# Mutating an antibody against a Sphingomonas OmpR/PhoB-type protein

The target is an OmpR/PhoB-type domain-containing protein from Sphingomonas, possibly just one domain of it. Its binding site is mostly strands and loops, with both hydrophobic and positively charged side chains.

Target sequence: MMFTAVAVPVPPSLYPVQPARPIERSFAFGPFVLKPGRQLLLNQGVPARIGGRAFDLLTALVERPGEIVSKRELLARAWPETFVGEGNLKVNIASLRRVLDEAVEAPRYIATVTGRGYRFIADVRC

Starting antibody Fv: VH: QVQLVQSGAEVKKPGASVKVSCKAFGYTFTDHYMHWVRQAPGQGLEWVGWINPEFGLTRYAQKFQGRVTMTRDTSISTAYMELSRLRSDDTAVYYCARASIDLGLSFDSWGQGTMVTVSS VL: DIQMTQSPSSVSASVGDRVTIACQASQYIYDDLNWYQQRPGKAPQLLIYKASSLHSGVPSRFSGSGSGTDFTLTINSLQPEDFATYYCQQQEKGVYTFGGGTKLEIK

Predicted complex (target, then binder):
């Protein structure tokens, strides 16, 4: 039996402690929140439509913001069980750029480092 | 058990501001977005905006841009919505609602609502 | 922004009836459509998420269907506690929009 105007807040000292759960990292950049442990990319609070390989590439880049991640390392991260060529990497980077709504010639998130790999260039908060 | 407890009813004059609080219990506050939804008397539900409590990111419905500010205090698991330059047509019940990351961002828990009355 | 058109705005029905409520989006929203029930004087409660998934504790007489732009909520064998207002809601592009609501009244 509750009164709307007189509902009493639970005192902070009686707040139940939630059971511990695995610590997971979240990353924020632009309008996006990346949750690797949940396999989730949120764009302005809504799940982005992103393929699994593009997701793995994004995660590898965001974990090392500002650092060049080599083509070989990206291929190993996104295709750990198979050998695929750099063409597959290129296609999935293009797919990732579309999800991030950026143009390759004016990147806001992913820079190509010719001959070396890719770099995440947006500010990342953790 | 998830519970959202809101601050009490407010009566304001036109031109004033109101700040409504929403304290979360029973879950990790930073794991889920918090939304604000209002309902004028006899009317439907109207989305006001959301806040990501972990990072403080916000998004507001276009009609509230420039008049609403959503904040939070993670140390006390509390979200806030402040609406400024109040008008009589801002009279409504204001709800906070948790968007469950596990349930497709649907609003699986709602506060009891806070009545805000704007009258001369 | 995506407009949500909900119909009918009200419906009168008897206990035991089957009721169908429609919701149409102005743009393609996949299955990102939720349904809420609001009893008089109460906060809304989640019924269905992702177009067709029943929230925990919701009776099986409720079902949701549709994808893309056209969605329906169906209540089989209407019960006295089902007389309420029902809202659909979409979340595409980070902007949330509710339908205008459907008030279900006892005949």
């Amino acid at each position: 039996m509750m009164f709307t105007a007189v509902a009493v807040p639970v005192p902070p000292s009686l707040y139940p402690v939630q059971p511990a759960r695995p610590i997971e990292r979240s990353f924020a950049f632009g309008p996006f929140v990346l949750k690797p442990g949940r396999q989730l990319l949120l764009n302005q609070g809504v799940p982005a439509r992103i393929g699994g390989r593009a997701f793995d590439l994004l995660t590898a880049l965001v974990e090392r913001p500002g650092e060049i991640v080599s083509k070989r390392e990206l291929l190993a991260r996104a295709w750990p069980e198979t050998f695929v060529g750099e063409g597959n990497l290129k296609v999935n980077i293009a797919s990732l750029r579309r999800v991030l709504d950026e143009a390759v010639e004016a990147p806001r998130y992913i820079a190509t480092v010719t001959g070396r790999g890719y770099r995440f260039i947006a500010d990342v908060r953790c | 058990q998830v519970q959202l407890v809101q601050s009490g009813a407010e009566v304001k004059k036109p031109g004033a501001s109101v700040k409504v609080s929403c304290k979360a219990f029973g879950y990790t506050f930073t794991d889920h977005y918090m939304h604000w939804v209002r309902q004028a008397p006899g009317q439907g539900l109207e989305w006001v905006g959301w806040i990501n409590p972990e990072f403080g990111l916000t998004r507001y419905a276009q009609k509230f841009q420039g008049r609403v500010t959503m904040t939070r205090d993670t140390s006390i698991s509390t979200a806030y919505m402040e609406l400024s330059r109040l008008r009589s047509d801002d009279t409504a019940v204001y709800y906070c609602a948790r968007a469950s990351i596990d349930l497709g961002l649907s609003f699986d828990s709602w506060g009891q609502g806070t009545m805000v009355t704007v009258s001369s | 922004d995506i407009q949500m058109t909900q119909s009918p705005s009200s419906v009168s029905a008897s206990v035991g009836d089957r009721v169908t409520i429609a919701c149409q989006a102005s743009q393609y929203i996949y299955d990102d459509l939720n349904w809420y029930q609001q009893r008089p004087g109460k906060a809304p409660q989640l019924l269905i998420y992702k177009a067709s998934s029943l929230h925990s504790g919701v009776p099986s007489r409720f079902s949701g269907s549709g994808s893309g732009t056209d969605f329906t909520l169906t209540i089989n064998s209407l019960q006295p506690e089902d007389f309420a207002t029902y809202y659909c809601q979409q979340q595409e592009k980070g902007v949330y929009t509710f339908g205008g609501g459907t008030k279900l009244e006892i005949k």

All structures and outcomes here are computed predictions, plausible but unverified by experiment. Numbering runs sequentially along each chain, and antibody residues are marked heavy or light. Each trial mutates the template, the best design so far, and is compared with it.

## Trial 1: light E92R

Problem: What's the binding verdict on light E92R?

Solution: Unfavorable, with much weaker binding predicted. Light Glu92 forms a salt bridge with target Arg49, and the variant has no reliable pose. Placing two positive charges together probably causes repulsion.

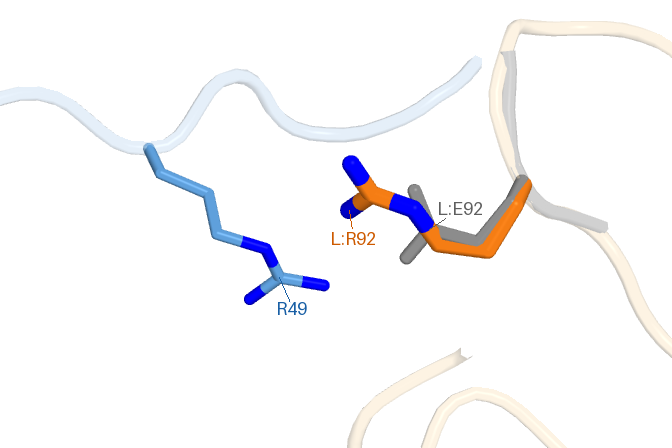
Light E92R laid onto the template's pose, with the old side chain gray, the new one orange and target Arg49 blue. Only one of the repeated predictions is pictured each time, with dashes for its possible hydrogen bonds; the text follows the consensus of the predictions, so the two can differ.

## Trial 2: heavy N52L

Problem: Judge heavy N52L: does binding drop?

Solution: No, predicted binding holds steady, so the template stays. Leucine rests against target Val33, which asparagine only grazes. However, heavy Phe55 loses its own Val33 contact and heavy Glu54 its salt bridge to target Lys35, perhaps cancelling the gain.

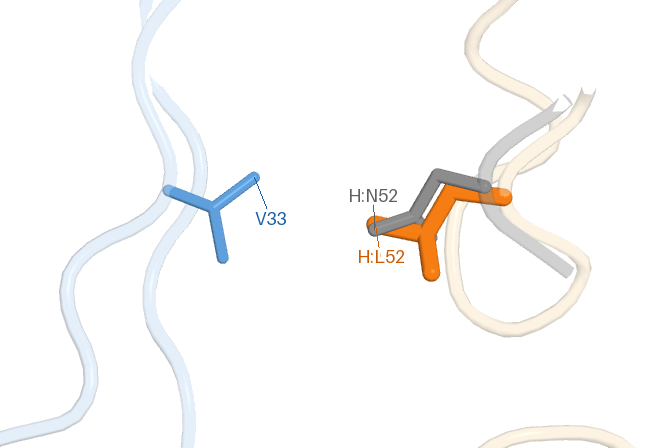
Heavy N52L with target Val33.

## Trial 3: light Y30F

Problem: If we introduce light Y30F, should the binder improve?

Solution: No, expect a steep decline. Light Tyr30 lies against target Arg49, while the phenylalanine variant cannot be placed with confidence. Only a hydroxyl is removed, and the contacts don't explain so large an effect.

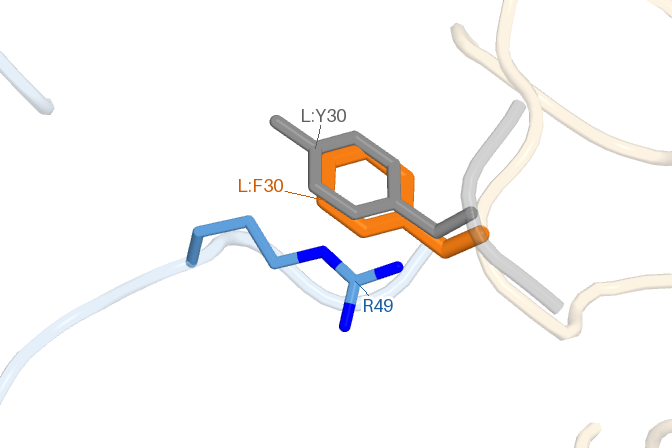
Light Y30F with target Arg49.

## Trial 4: heavy F55W and light G94I

Problem: The budget covers only improvements. Does heavy F55W with light G94I qualify?

Solution: It doesn't; predicted binding falls sharply, and no dependable pose emerges. Heavy Phe55 nestles among target Ser26, Phe27, Ala28, Val33, Arg125 and Cys126, while light Gly94 brushes target Gln44 and Val46. Either larger replacement could crowd the interface, but their effects cannot be separated.

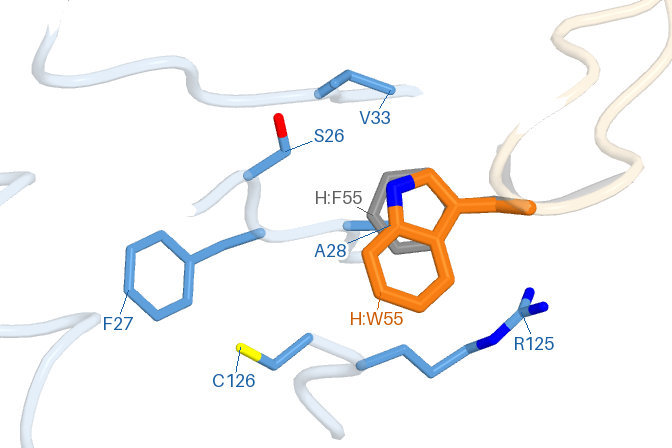
Heavy F55W on the template's pose, with target Ser26, Phe27, Ala28, Val33, Arg125 and Cys126.

## Trial 5: heavy G26T

Problem: Is heavy G26T expected to keep, gain or lose binding?

Solution: It is predicted to keep it. Neither glycine nor threonine makes lasting contact with the target, which probably explains the indifference. The template is unchanged.

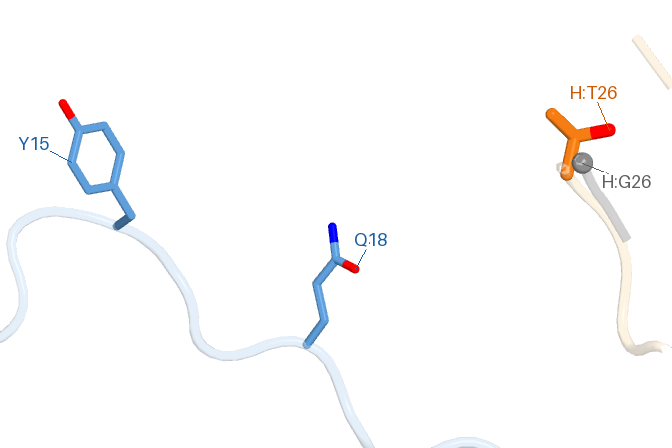
Heavy G26T with target Tyr15 and Gln18.

## Trial 6: heavy N52D

Problem: How would heavy N52D change the interaction?

Solution: It is predicted to strengthen it, and the mutation joins the template. Aspartate, like asparagine, only skims target Val33, so direct contacts don't explain the gain. A negative charge may suit a site that includes target Lys35 and Arg125.

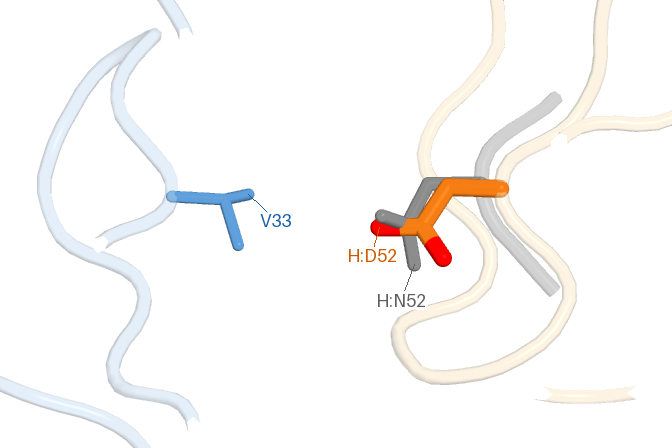
Heavy N52D with target Val33.

## Trial 7: heavy I101W

Problem: What's the verdict on heavy I101W?

Solution: Indifferent, with no real change predicted, so isoleucine stays. It contacts target Lys35 and Leu40, and the larger tryptophan adds Arg38 and Leu42. Meanwhile, light Asp32 and Glu92 lose their salt bridges to target Arg49, possibly offsetting the extra packing.

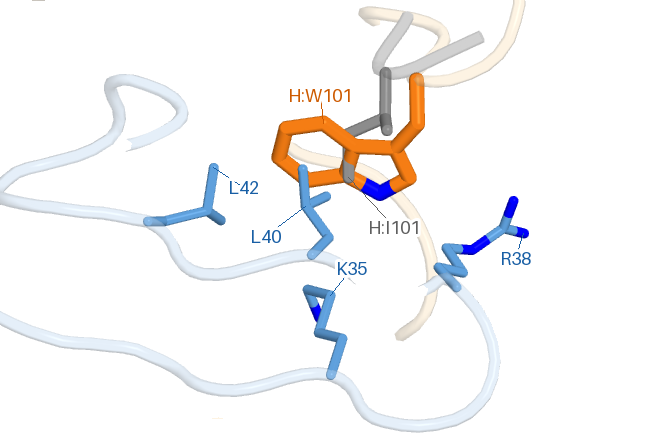
Heavy I101W with target Lys35, Arg38, Leu40 and Leu42.

## Trial 8: heavy F55E

Problem: Judge heavy F55E: does binding drop?

Solution: Yes, predicted binding drops steeply, leaving no trustworthy pose. Although target Arg125 is nearby, charged glutamate probably cannot replace a ring's hydrophobic packing against target Phe27, Ala28 and Val33.

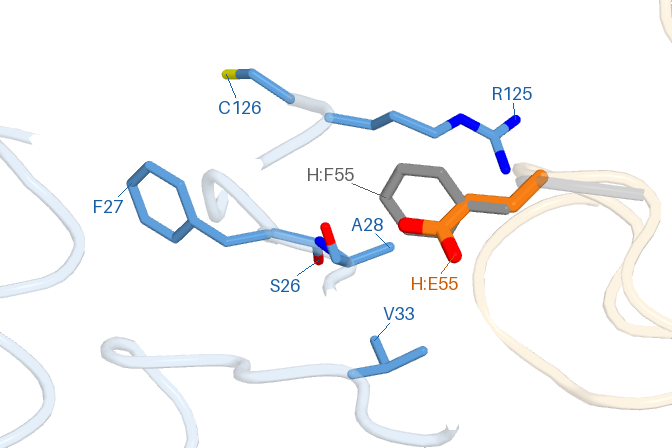
Heavy F55E on the template's pose, with target Ser26, Phe27, Ala28, Val33, Arg125 and Cys126.

## Trial 9: heavy W50N

Problem: If we introduce heavy W50N, should we expect improvement?

Solution: No, expect a decline. Tryptophan covers target Gln44 and Gly45, whereas asparagine hardly reaches Gln44. Light Tyr96 gains a hydrogen bond to the target's Gly45 backbone, apparently too little to make up for the broad ring.

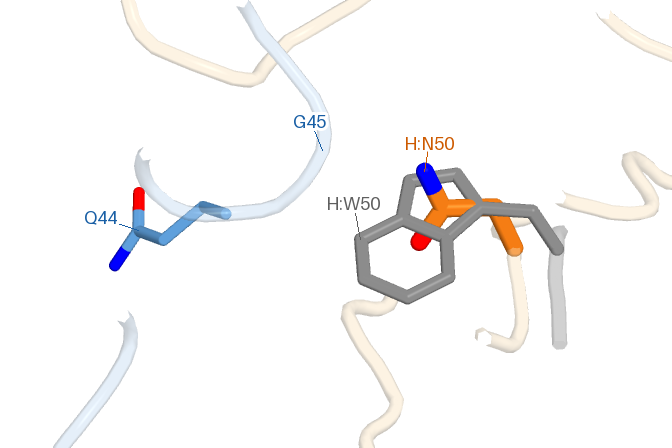
Heavy W50N with target Gln44 and Gly45.

## Trial 10: heavy F55I

Problem: Only variants that improve binding get funded. Does heavy F55I qualify?

Solution: It doesn't; computed binding is far weaker, and the pose becomes uncertain. Isoleucine is hydrophobic but branched, suggesting that the target patch around Phe27 and Val33 needs a particular shape as well.

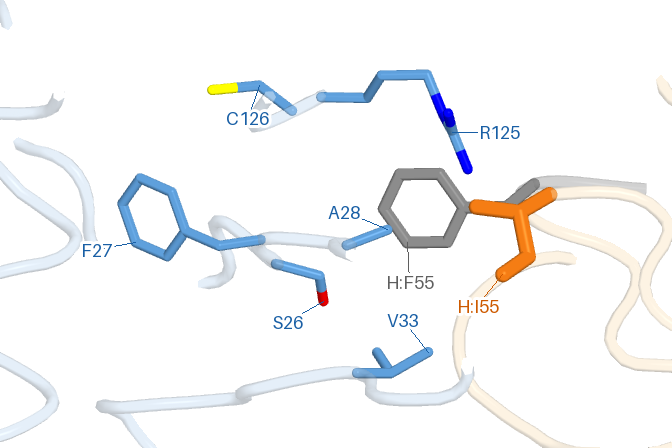
Heavy F55I with target Ser26, Phe27, Ala28, Val33, Arg125 and Cys126.

## Trial 11: heavy R59G

Problem: Should heavy R59G keep, gain or lose binding?

Solution: It is expected to keep it, and the template stands. Arginine hydrogen-bonds to and leans on target Gln44, while glycine makes no stable contact. Those interactions seem dispensable, though a hydrogen bond gained between light Tyr96 and the target's Gly45 backbone may compensate.

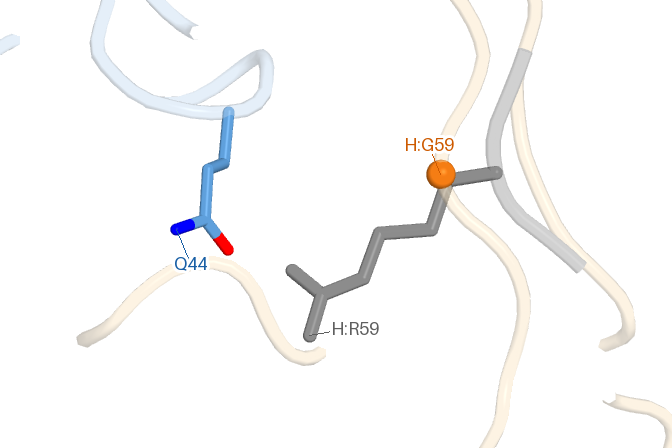
Heavy R59G with target Gln44.

## Trial 12: heavy R59L

Problem: How would heavy R59L change the interaction?

Solution: It is predicted to strengthen it greatly, making this the new template. Leucine gives up arginine's hydrogen bond and only grazes target Gln44, but light Lys93 gains a backbone hydrogen bond to that residue. Heavy Trp50, Ile101 and Leu105 lose contact with target Gly45, Leu40 and Pro47, respectively.

Since glycine brings no gain, removing arginine seems insufficient. Leucine may help the target loop settle against the light chain, although the contacts don't fully explain so large an improvement.

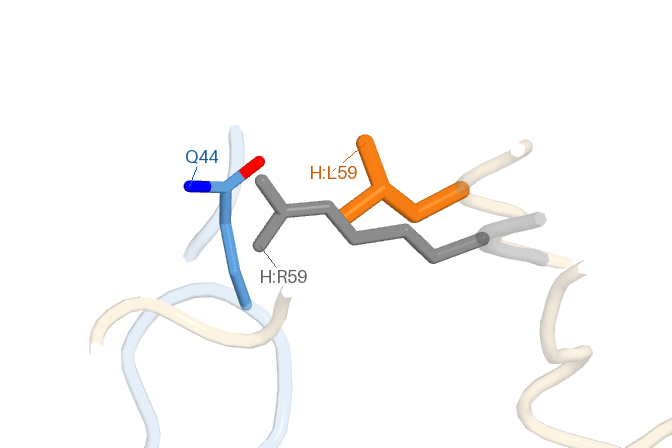
Heavy R59L with target Gln44.

## Trial 13: heavy F55L

Problem: What's the binding verdict on heavy F55L?

Solution: Unfavorable, with far weaker binding predicted and no convincing pose. Like isoleucine, leucine probably cannot reproduce the flat ring's fit among target Phe27, Val33 and Arg125.

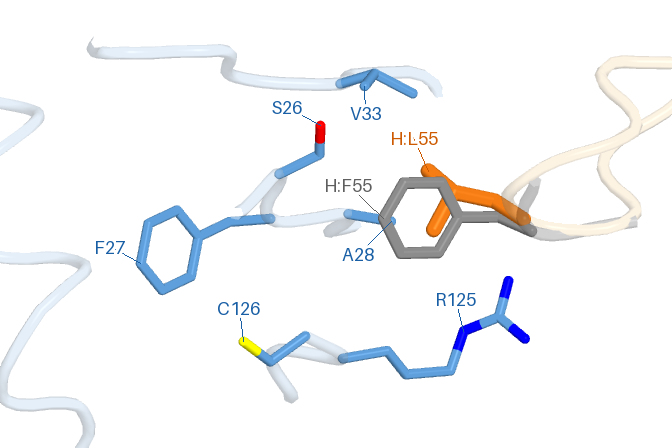
Heavy F55L on the template's pose, with target Ser26, Phe27, Ala28, Val33, Arg125 and Cys126.

## Trial 14: light Y30K and light S53N

Problem: Judge light Y30K with light S53N: does binding drop?

Solution: No, predicted binding climbs, and both mutations enter the template. By now light Tyr30 only brushes target Arg49, and lysine makes no lasting contact. Neither does light position 53, before or after. Heavy Leu105 regains target Pro47, so the benefit may be indirect, and neither mutation can take the credit alone.

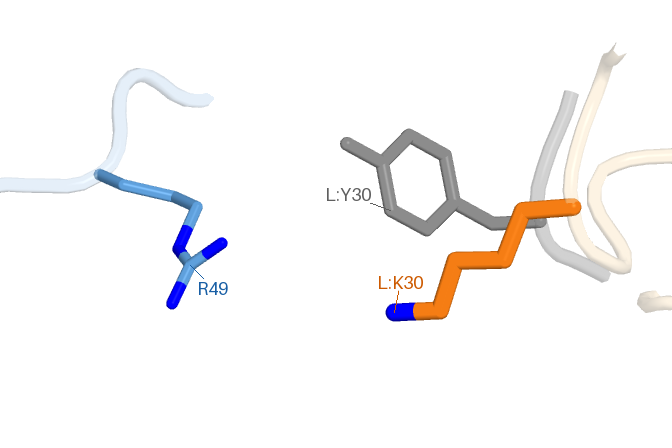
Light Y30K with target Arg49.

## Trial 15: heavy L105F

Problem: If we introduce heavy L105F, should the binder improve?

Solution: No, a decline is expected. Leucine sits against target Val46 and Pro47, while phenylalanine keeps only Pro47. Heavy Ile101 shifts from target Leu42 to Lys35 and Arg38, and light Lys93 loses its backbone hydrogen bond to target Gln44. The bulkier ring probably disturbs the fit along this loop.

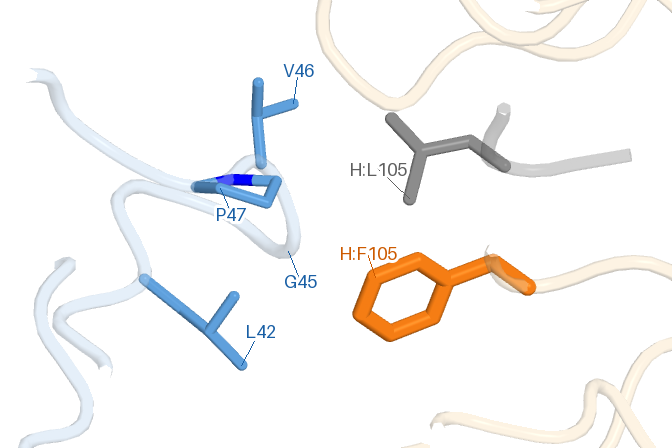
Heavy L105F with target Leu42, Gly45, Val46 and Pro47.

## Trial 16: heavy F55A

Problem: With a budget only for improvements, does heavy F55A qualify?

Solution: It doesn't; predicted binding plunges, and the variant finds no clear pose. Alanine's methyl group presumably leaves bare most of the target patch around Phe27 and Val33 that the ring covers.

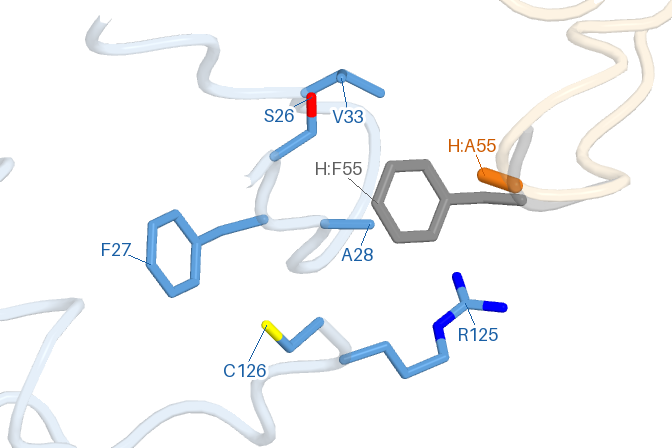
Heavy F55A on the template's pose, with target Ser26, Phe27, Ala28, Val33, Arg125 and Cys126.

## Trial 17: heavy F55T and heavy L57F

Problem: Is heavy F55T with heavy L57F expected to keep, gain or lose binding?

Solution: It is predicted to lose a great deal, with no reliable pose. Heavy Leu57 only skims target Gly30, Val33 and Arg125, beside the patch that heavy Phe55 covers. A ring at position 57 apparently cannot replace the one removed from 55, though this trial isolates neither mutation.

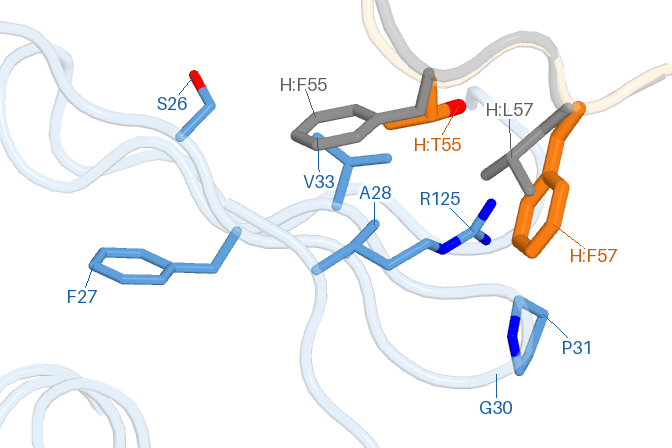
Heavy F55T and L57F on the template's pose, with target Ser26, Phe27, Ala28, Gly30, Pro31, Val33 and Arg125.

## The resulting design

The best design carries heavy N52D and R59L with light Y30K and S53N. It is predicted to bind far better than the start, and its interface is modelled with confidence.

Final sequence: VH: QVQLVQSGAEVKKPGASVKVSCKAFGYTFTDHYMHWVRQAPGQGLEWVGWIDPEFGLTLYAQKFQGRVTMTRDTSISTAYMELSRLRSDDTAVYYCARASIDLGLSFDSWGQGTMVTVSS VL: DIQMTQSPSSVSASVGDRVTIACQASQYIKDDLNWYQQRPGKAPQLLIYKASNLHSGVPSRFSGSGSGTDFTLTINSLQPEDFATYYCQQQEKGVYTFGGGTKLEIK

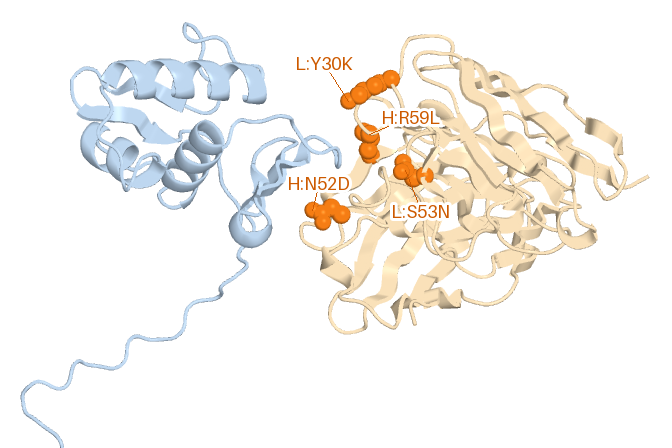
The final complex, with the target pale blue, the binder pale orange and the mutated side chains as orange spheres.

## What this target wants

Above all, the predictions favor phenylalanine at heavy 55, against the target patch around Phe27, Val33 and Arg125. Nearby, they prefer aspartate at heavy 52, and the best design retains heavy Glu54, which hydrogen-bonds to target Ser26 and forms a salt bridge with target Lys35.

From target Leu42 to Pro47, they favor a broad ring at heavy 50 and leucines at heavy 59 and 105. Heavy Tyr33 and Ile101 add packing there, and light Lys93 makes a backbone hydrogen bond to target Gln44. Light Lys30 and Asn53 are supported only as a pair.

The predictions argue against replacing heavy Phe55, shrinking heavy Trp50 to asparagine, putting phenylalanine at heavy 105 or light 30, and placing arginine at light 92, near target Arg49.